Mutational analysis of a minibinder against a DsrE family protein

The target was a DsrE family protein from Pistricoccus aurantiacus.

Target sequence: MISSRFTRLFLPLATLALGLGASVASQASSEDSTQAGAAEKAMVIVTSDSLQTQGMAMVLSRTMQQQGTELNILLCDQAGDLAISDYQSESALAPRDMKPEGLLQMIMDDGADVAVCALYLPNSDYQESDLREGVSVAQPPSMAEMMRDSDTKVFHF

Starting binder sequence: SDNFWELMEEGDIDDIDEFFEFMGPYVDKFMKNPMTTKEFEKMFLAATKEFAEEQKAKKKAKKSS

Backbone model:
């Protein structure tokens, strides 16, 4: 029932009947990144305090991660609260793994790079020691380098 | 709409990995085609609604066996 539909959908990646011309050395990781249309890297910037928008951003991020995209998540403005270790979103009815902060933790556990905007902490009552383990404060040179990378697709929520 | 979390609750979603698998083709479409975040939001909510309806139907059919 489920296996035949999902297996067929994922297996068409193997039908990438080699378009020939894209065999540059940078495609050593197989050809699925070229044919699937998935970016090799994504920078996901989240600024919204909307639970729906935050949820959408996390679902997009996790799905790209499962497809092999290298993630950099930048939390700014009101979304910076997601970076705080004891932060809980207001919805108590959603399952824990369906809250924005729970999805973020799942994404970090699988190796995504997560940072908070440099202006967040100075405009809050929090200190760097209040950040979730593994969350860094964004470094402008690193952000500039990432934004200049042609292999990085940038999303803003 | 603002109802993503309600749609997931109405569908009685208890396997988040199944939802991520369902969302794969929609995320692929977003990545391959220029579209705004607002356009993606509309597609995302429609896809979530479709998933929730499928989950309800699957659970209803399972109880009849």
């Amino acid at each position: 029932m489920i296996s035949s539909r999902f297996t067929r959908l994922f297996l068409p990646l193997a039908t990438l009947a080699l378009g020939l011309g894209a065999s540059v050395a940078s495609q050593a990781s197989s050809e699925d990144s070229t044919q699937a249309g998935a970016a090799e890297k994504a920078m996901v910037i989240v600024t919204s305090d909307s639970l729906q928008t935050q949820g959408m951003a996390m679902v997009l991020s996790r799905t790209m991660q499962q497809q092999g995209t290298e993630l950099n998540i930048l939390l700014c403005d009101q979304a910076g609260d997601l970076a705080i270790s004891d932060y809980q979103s207001e919805s108590a009815l959603a399952p824990r793994d369906m809250k924005p902060e729970g999805l973020l933790q799942m994404i970090m556990d699988d190796g995504a790079d997560v940072a908070v905007c440099a202006l967040y902490l100075p405009n809050s009552d929090y200190q760097e020691s209040d950040l979730r383990e593994g969350v860094s404060v964004a470094q402008p040179p690193s952000m500039a380098e990432m934004m200049r990378d042609s292999d990085t697709k940038v999303f803003h929520f | 709409s603002d109802n993503f979390w309600e749609l997931m609750e109405e569908g009685d979603i208890d396997d988040i990995d199944e939802f991520f698998e369902f969302m794969g083709p929609y995320v692929d479409k977003f990545m391959k085609n220029p579209m705004t975040t607002k356009e993606f939001e509309k597609m995302f909510l429609a896809a979530t609604k479709e998933f929730a309806e499928e989950q309800k139907a699957k659970k209803k059919a399972k109880k009849s066996s």

All structures and changes in binding described here were computed, and none was measured.

Mutant 1. The mutation E21->K reversed a charge in binder helix 2, at a residue with no persistent target contact. Predicted affinity was essentially unchanged, and the starting design remained the parent sequence. K21 also stayed clear of the target, which probably made the charge unimportant.

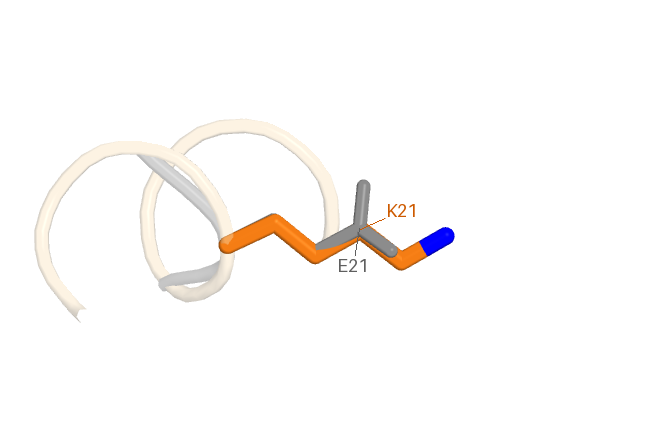
E21->K with the old binder superposed on the new pose, the old side chain gray and the new one orange; target residues, blue in close-ups, are too distant to appear. In every panel, a dashed line is a polar contact in that particular model; the text follows the consensus of the predictions, so the two can differ.

Mutant 2. W5->Y altered a helix 1 residue that lay against target L51, G55, M98, K99 and P100 and hydrogen-bonded to the L51 backbone. The mutant was a better predicted binder and became the parent sequence. Y5 kept those neighbors, added target A94 and hydrogen-bonded to the M98 backbone instead, while binder F20 reached target L103. The smaller ring, tipped with a hydroxyl, may have suited this largely nonpolar pocket and its available backbone better.

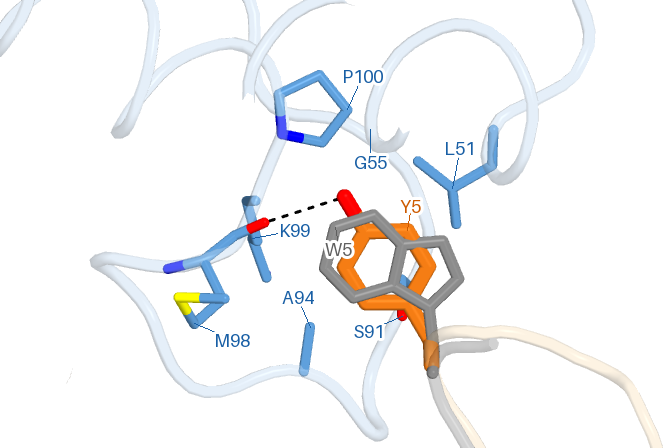
W5->Y among target L51, G55, A94, M98, K99 and P100.

Mutant 3. D28->A removed a helix 2 carboxylate that had no lasting partner on the target. The mutant scored level with the parent sequence and was not retained. A28 grazed target Q67 and binder I16 gained contact with target M106, but neither apparently added much.

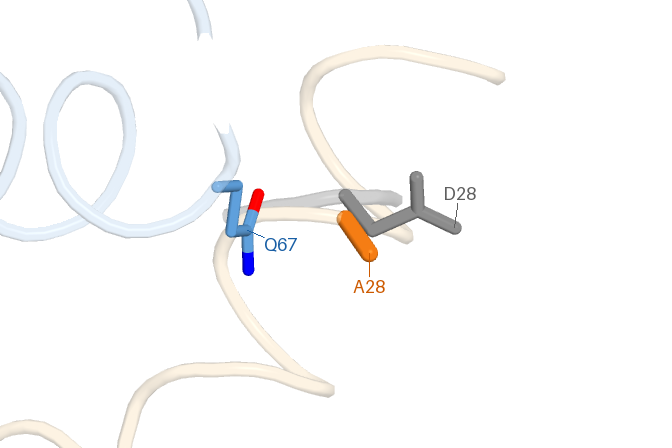
D28->A beside target Q67.

Mutant 4. In helix 3, T37 rested on target F157, and T37->V exchanged its hydroxyl for a methyl group. The mutation was expected to reduce affinity and was dropped. The complex could not be modelled with confidence, so the cause remained uncertain.

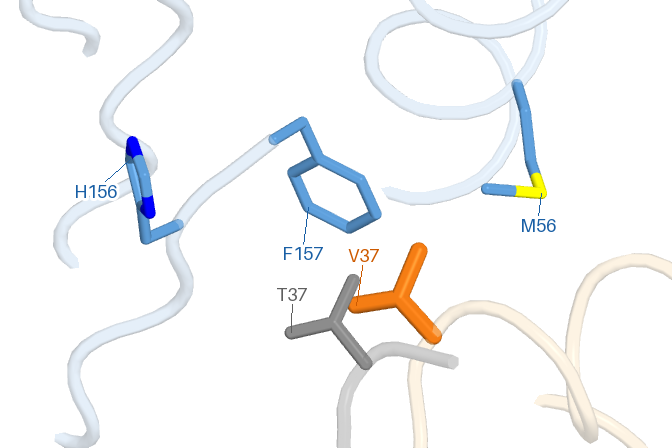
T37->V near target M56, H156 and F157.

Mutant 5. F20->I replaced a helix 2 ring that contacted target V59, R62, Q66 and L103. Predicted affinity was much higher, and the mutation entered the parent sequence. I20 kept V59 and R62, gave up Q66 and L103, and picked up target T63. A compact, branched side chain probably sat more comfortably against this target helix than the bulky ring had.

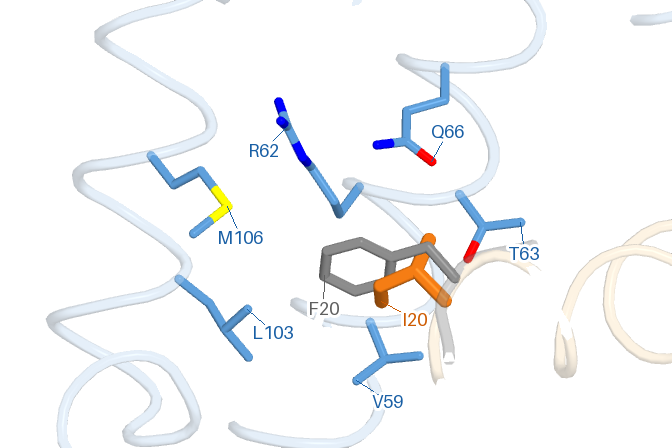
F20->I with target V59, R62, T63, Q66, L103 and M106.

Mutant 6. Y5->H was combined with I20->Q. Y5 had occupied the pocket between target L51 and M98, and I20 had lain on target V59, R62 and T63. The mutant scored far below the parent sequence and was discarded. No reliable binding geometry emerged. Both mutations put more polar groups into largely hydrophobic contacts, a plausible cost that could not be divided between them.

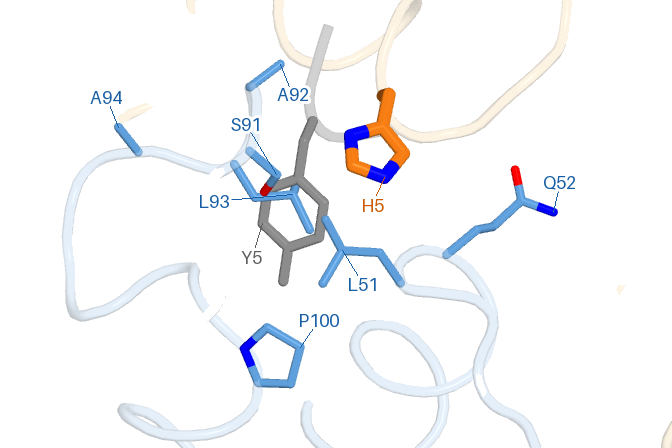
Y5->H near target L51, Q52, A94 and P100.

Mutant 7. D2->E lengthened an acidic residue in the binder's N-terminal loop that only brushed target Q52. Predicted affinity stayed about the same, as did the marginal contact, and D2 was kept.

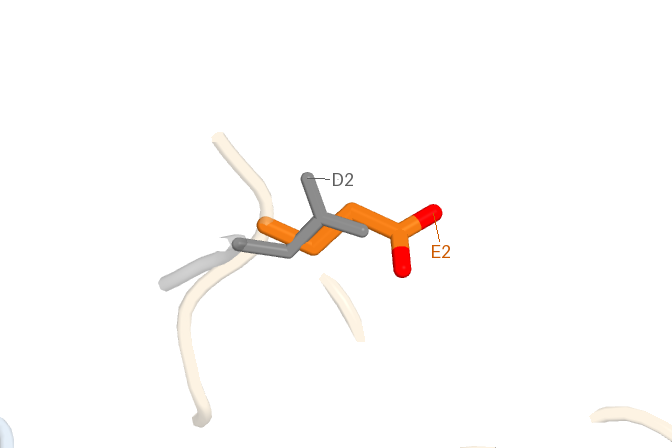
D2->E, with no target residue near enough to be shown.

Mutant 8. E9->A was paired with I13->V. E9, in helix 1, had leaned on target L93, and I13, in the following loop, on target M98. Together the mutations were predicted to stabilize the complex, and both were carried forward. A9 scarcely reached L93, while V13 still met M98. Removing a charge beside a leucine may have helped, although neither mutation was tested alone.

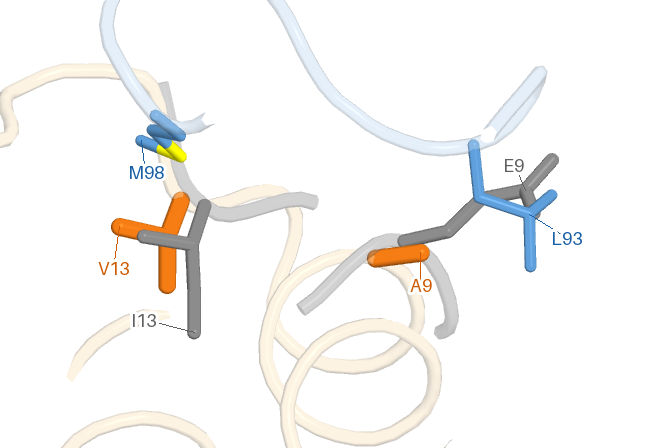
E9->A and I13->V with target L93 and M98.

Mutant 9. D2->E was made in the updated parent sequence, where D2 contacted target L51. No appreciable change in affinity was predicted, and the mutation was not adopted. E2 left L51 and skimmed target Q52, while binder I16 touched target M106. The contact with L51 thus seemed dispensable.

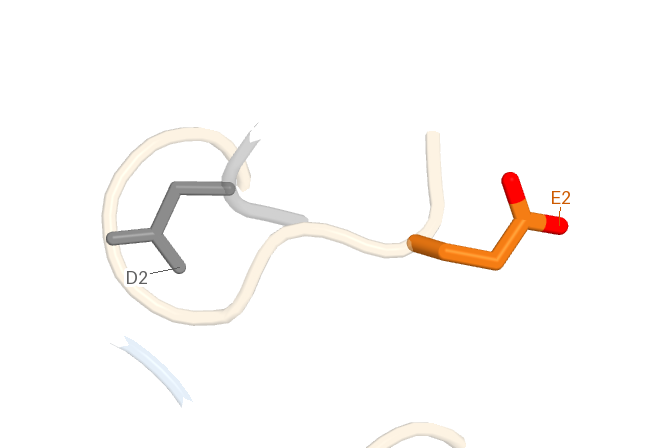
D2->E with the old binder superposed on the new pose and no target residue within drawing range.

Mutant 10. This mutant carried D15->L, E21->W, K29->I and E41->T. Loop residue D15 had lightly touched target M98, and E21 and K29 in helix 2 had no steady partners. E41, in helix 3, had hydrogen-bonded to target Q52 and lain against M56. The set was expected to reduce affinity sharply and was rejected. Its placement on the target was uncertain. Threonine may have been too short to reach Q52, but the new hydrophobic residues outside the main interface could also have contributed.

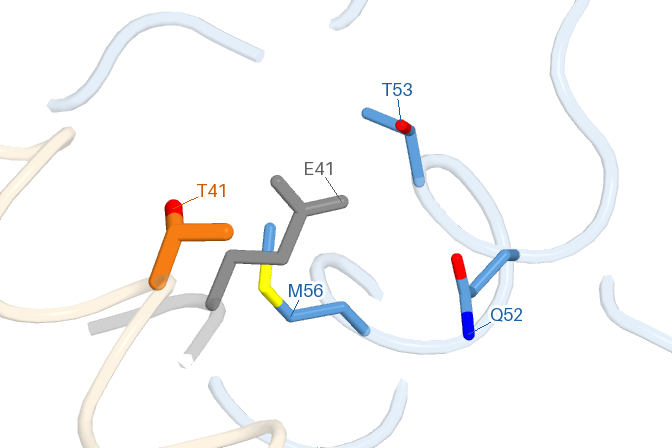
E41->T beside target Q52, T53 and M56.

Mutant 11. E54->Q neutralized a helix 3 residue that lacked stable target contacts. The mutant was neither a better nor a poorer predicted binder, and the parent sequence stood. Q54 likewise found no steady partner. Contacts elsewhere, of binder I16 with target D97 and binder M23 with target V59, brought no evident benefit.

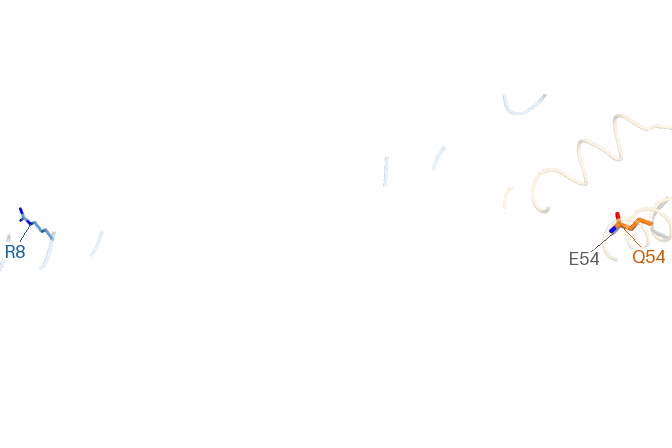
E54->Q with target R8.

Mutant 12. T37->V was made in the current parent sequence, where T37 still rested on target F157. This time the mutant scored about the same, and threonine was retained. V37 preserved the F157 contact, as its similar shape would suggest. The hydroxyl therefore seemed unnecessary in this background, and the contacts did not explain the difference from mutant 4.

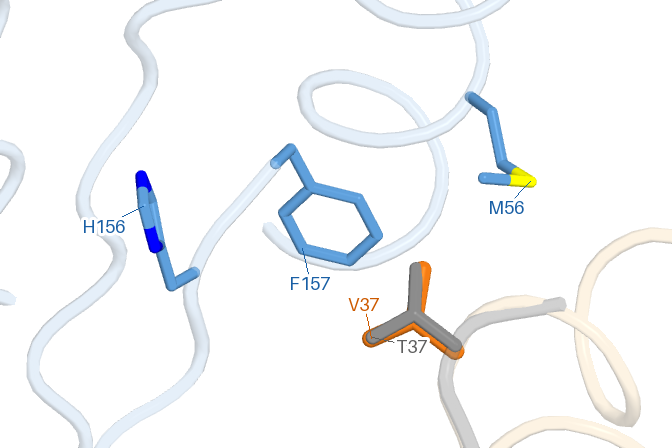
T37->V with target M56, H156 and F157.

Mutant 13. V13->T, D17->R, F19->A and V27->A were introduced together. Loop residue V13 had touched target M98. In helix 2, D17 had grazed target Q66 and M106, F19 had covered V59, and V27 had met L60 and T63. The mutations were predicted to destabilize the complex greatly, and none was kept. The model settled on no dependable arrangement. The alanines probably removed hydrophobic packing along the target helix, though the added polarity at 13 or the charge reversal at 17 may also have mattered.

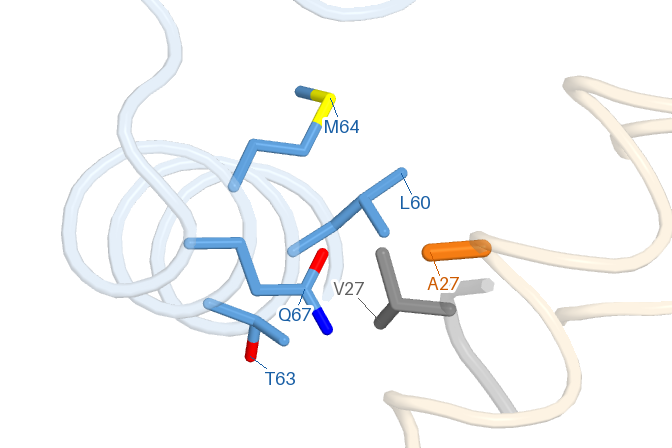
V27->A facing target L60, T63, M64 and Q67.

Mutant 14. The mutations were D2->E, D28->A, F30->L and Q55->V. D2 had contacted target L51, and F30, in helix 2, had lain on target L60 and F155. Binder D28 and Q55, the latter in helix 3, had no regular partners. Predicted affinity was higher, and all four joined the parent sequence. L30 kept both neighbors, E2 and A28 brushed target Q52 and Q67 respectively, and V55 stayed off the target. Binder T37 gained a hydrogen bond to the target H156 backbone, V27 reached target M64 and I16 reached target D97, while I20 lost target V59. Since D2->E and D28->A had been neutral in earlier backgrounds, a closer fit allowed by the smaller L30 was a plausible but unproven explanation.

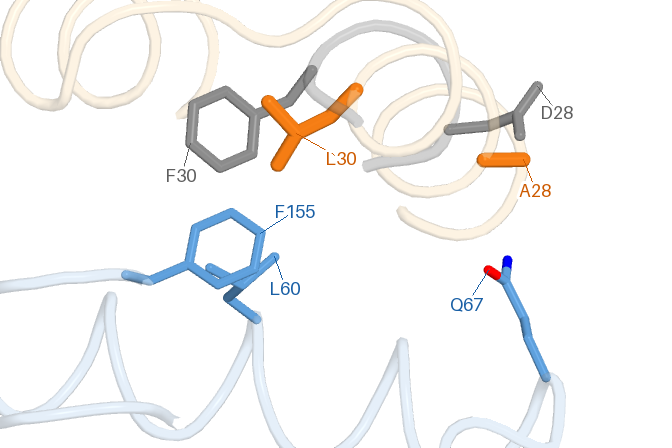
F30->L and D28->A with target L60, Q67 and F155.

Mutant 15. N3->L accompanied Y5->F. Loop residue N3 had barely reached target Q52, whereas Y5 had contacted target L51, Q52, G55, A94, M98 and K99 and hydrogen-bonded to the M98 backbone. The mutant was a much poorer predicted binder and was set aside. L3 remained marginal, and F5 lacked the hydrogen bond and kept only L51, Q52 and M98. This suggested that the hydroxyl helped seat the ring, although an effect of N3->L could not be excluded.

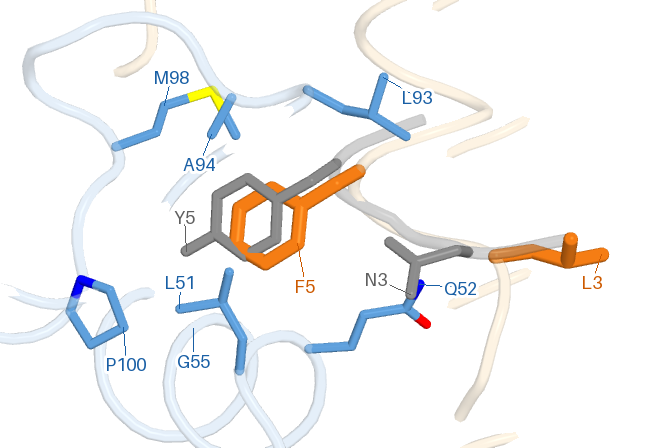
Y5->F and N3->L near target L51, Q52, G55, A94 and M98.

Mutant 16. N3->L was combined with F4->Y, F19->Y and F44->Y. N3 had skimmed target Q52, and F4, in helix 1, had touched target Q52 and M98, with a backbone hydrogen bond to Q52. F19 had lain on target V59, and F44, in helix 3, on M56 and V59. Predicted affinity was far lower, leaving the parent sequence unchanged. No trustworthy model of the complex was obtained. Hydroxyls buried against nonpolar side chains may have lacked room or partners, but N3->L was again a possible contributor.

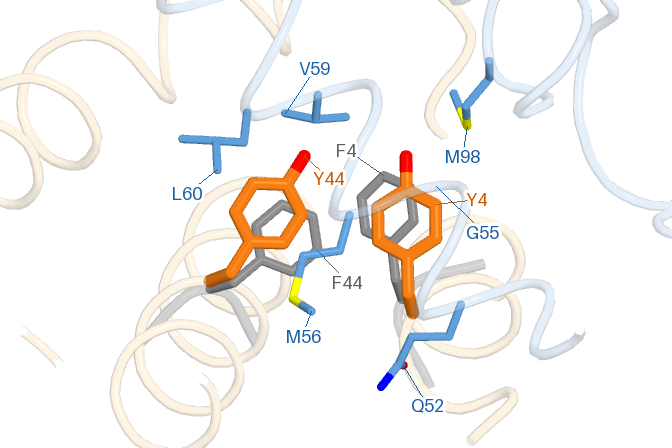
F4->Y and F44->Y, with the mutant superposed on the parent pose, near target Q52, M56, V59 and M98.

Mutant 17. I16->Q placed an amide in helix 2 where isoleucine had packed against target D97 and M98. The mutation was predicted to destabilize the complex strongly and was not kept. Q16 touched target M98 and M106, and binder I20 regained target V59. However, binder Y5 lost its packing with target G55 and M98 as well as its hydrogen bond. I16 therefore appeared to support the hydrophobic cluster around M98 that held Y5 in place.

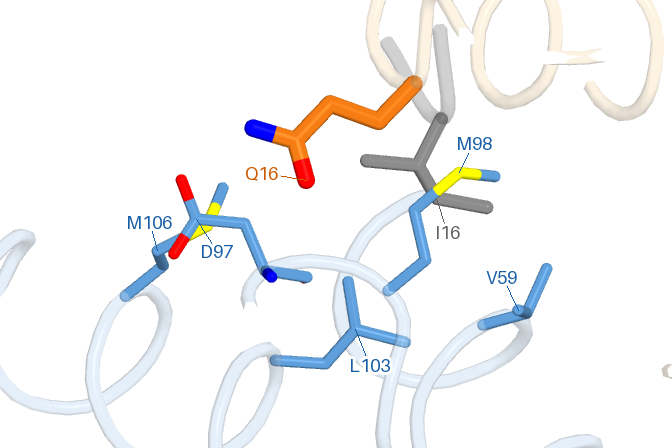
I16->Q among target V59, D97, M98, L103 and M106.

Mutant 14 was the best design and a far better predicted binder than the start, with a confidently modelled interface. It carried D2->E, W5->Y, E9->A, I13->V, F20->I, D28->A, F30->L and Q55->V.

Final binder sequence: SENFYELMAEGDVDDIDEFIEFMGPYVAKLMKNPMTTKEFEKMFLAATKEFAEEVKAKKKAKKSS

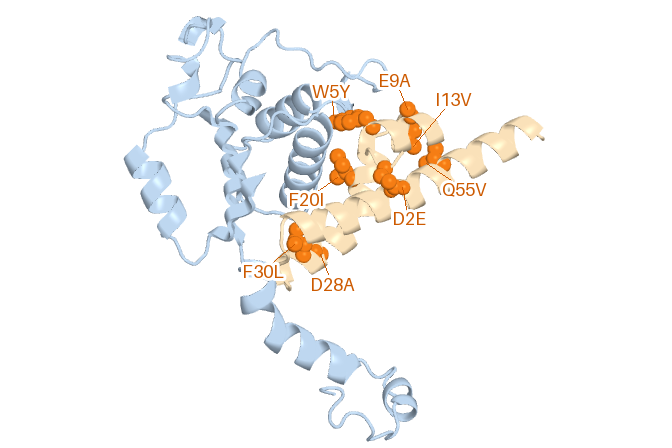
The final complex, with the target pale blue, the binder pale orange and side chains that differ from the start as orange spheres.

Overall, the predictions favored a hydrophobic binder face with a few well-placed hydrogen bonds. Around target M98, they favored tyrosine at binder position 5, bonded to the target backbone, and isoleucine at 16, alongside F4 and M8. Along the target helix from M56 to M64, isoleucine was preferred to phenylalanine at binder position 20, and the best design kept the nonpolar F19, V27, F40 and F44. Binder L30, M31 and T37 covered the target strand bearing F155 and F157. Further hydrogen bonds joined binder E41 and the F4 backbone to target Q52, the G24 backbone to target Q67, and T37 to the target H156 backbone. Many of these positions were never varied alone.

The predictions most clearly disfavored glutamine at binder position 16. They also disfavored combinations that removed the Y5 hydroxyl, shortened E41, or made interface hydrophobes more polar or cut them to alanine. Single mutations at peripheral binder positions 2, 21, 28 and 54 made little predicted difference.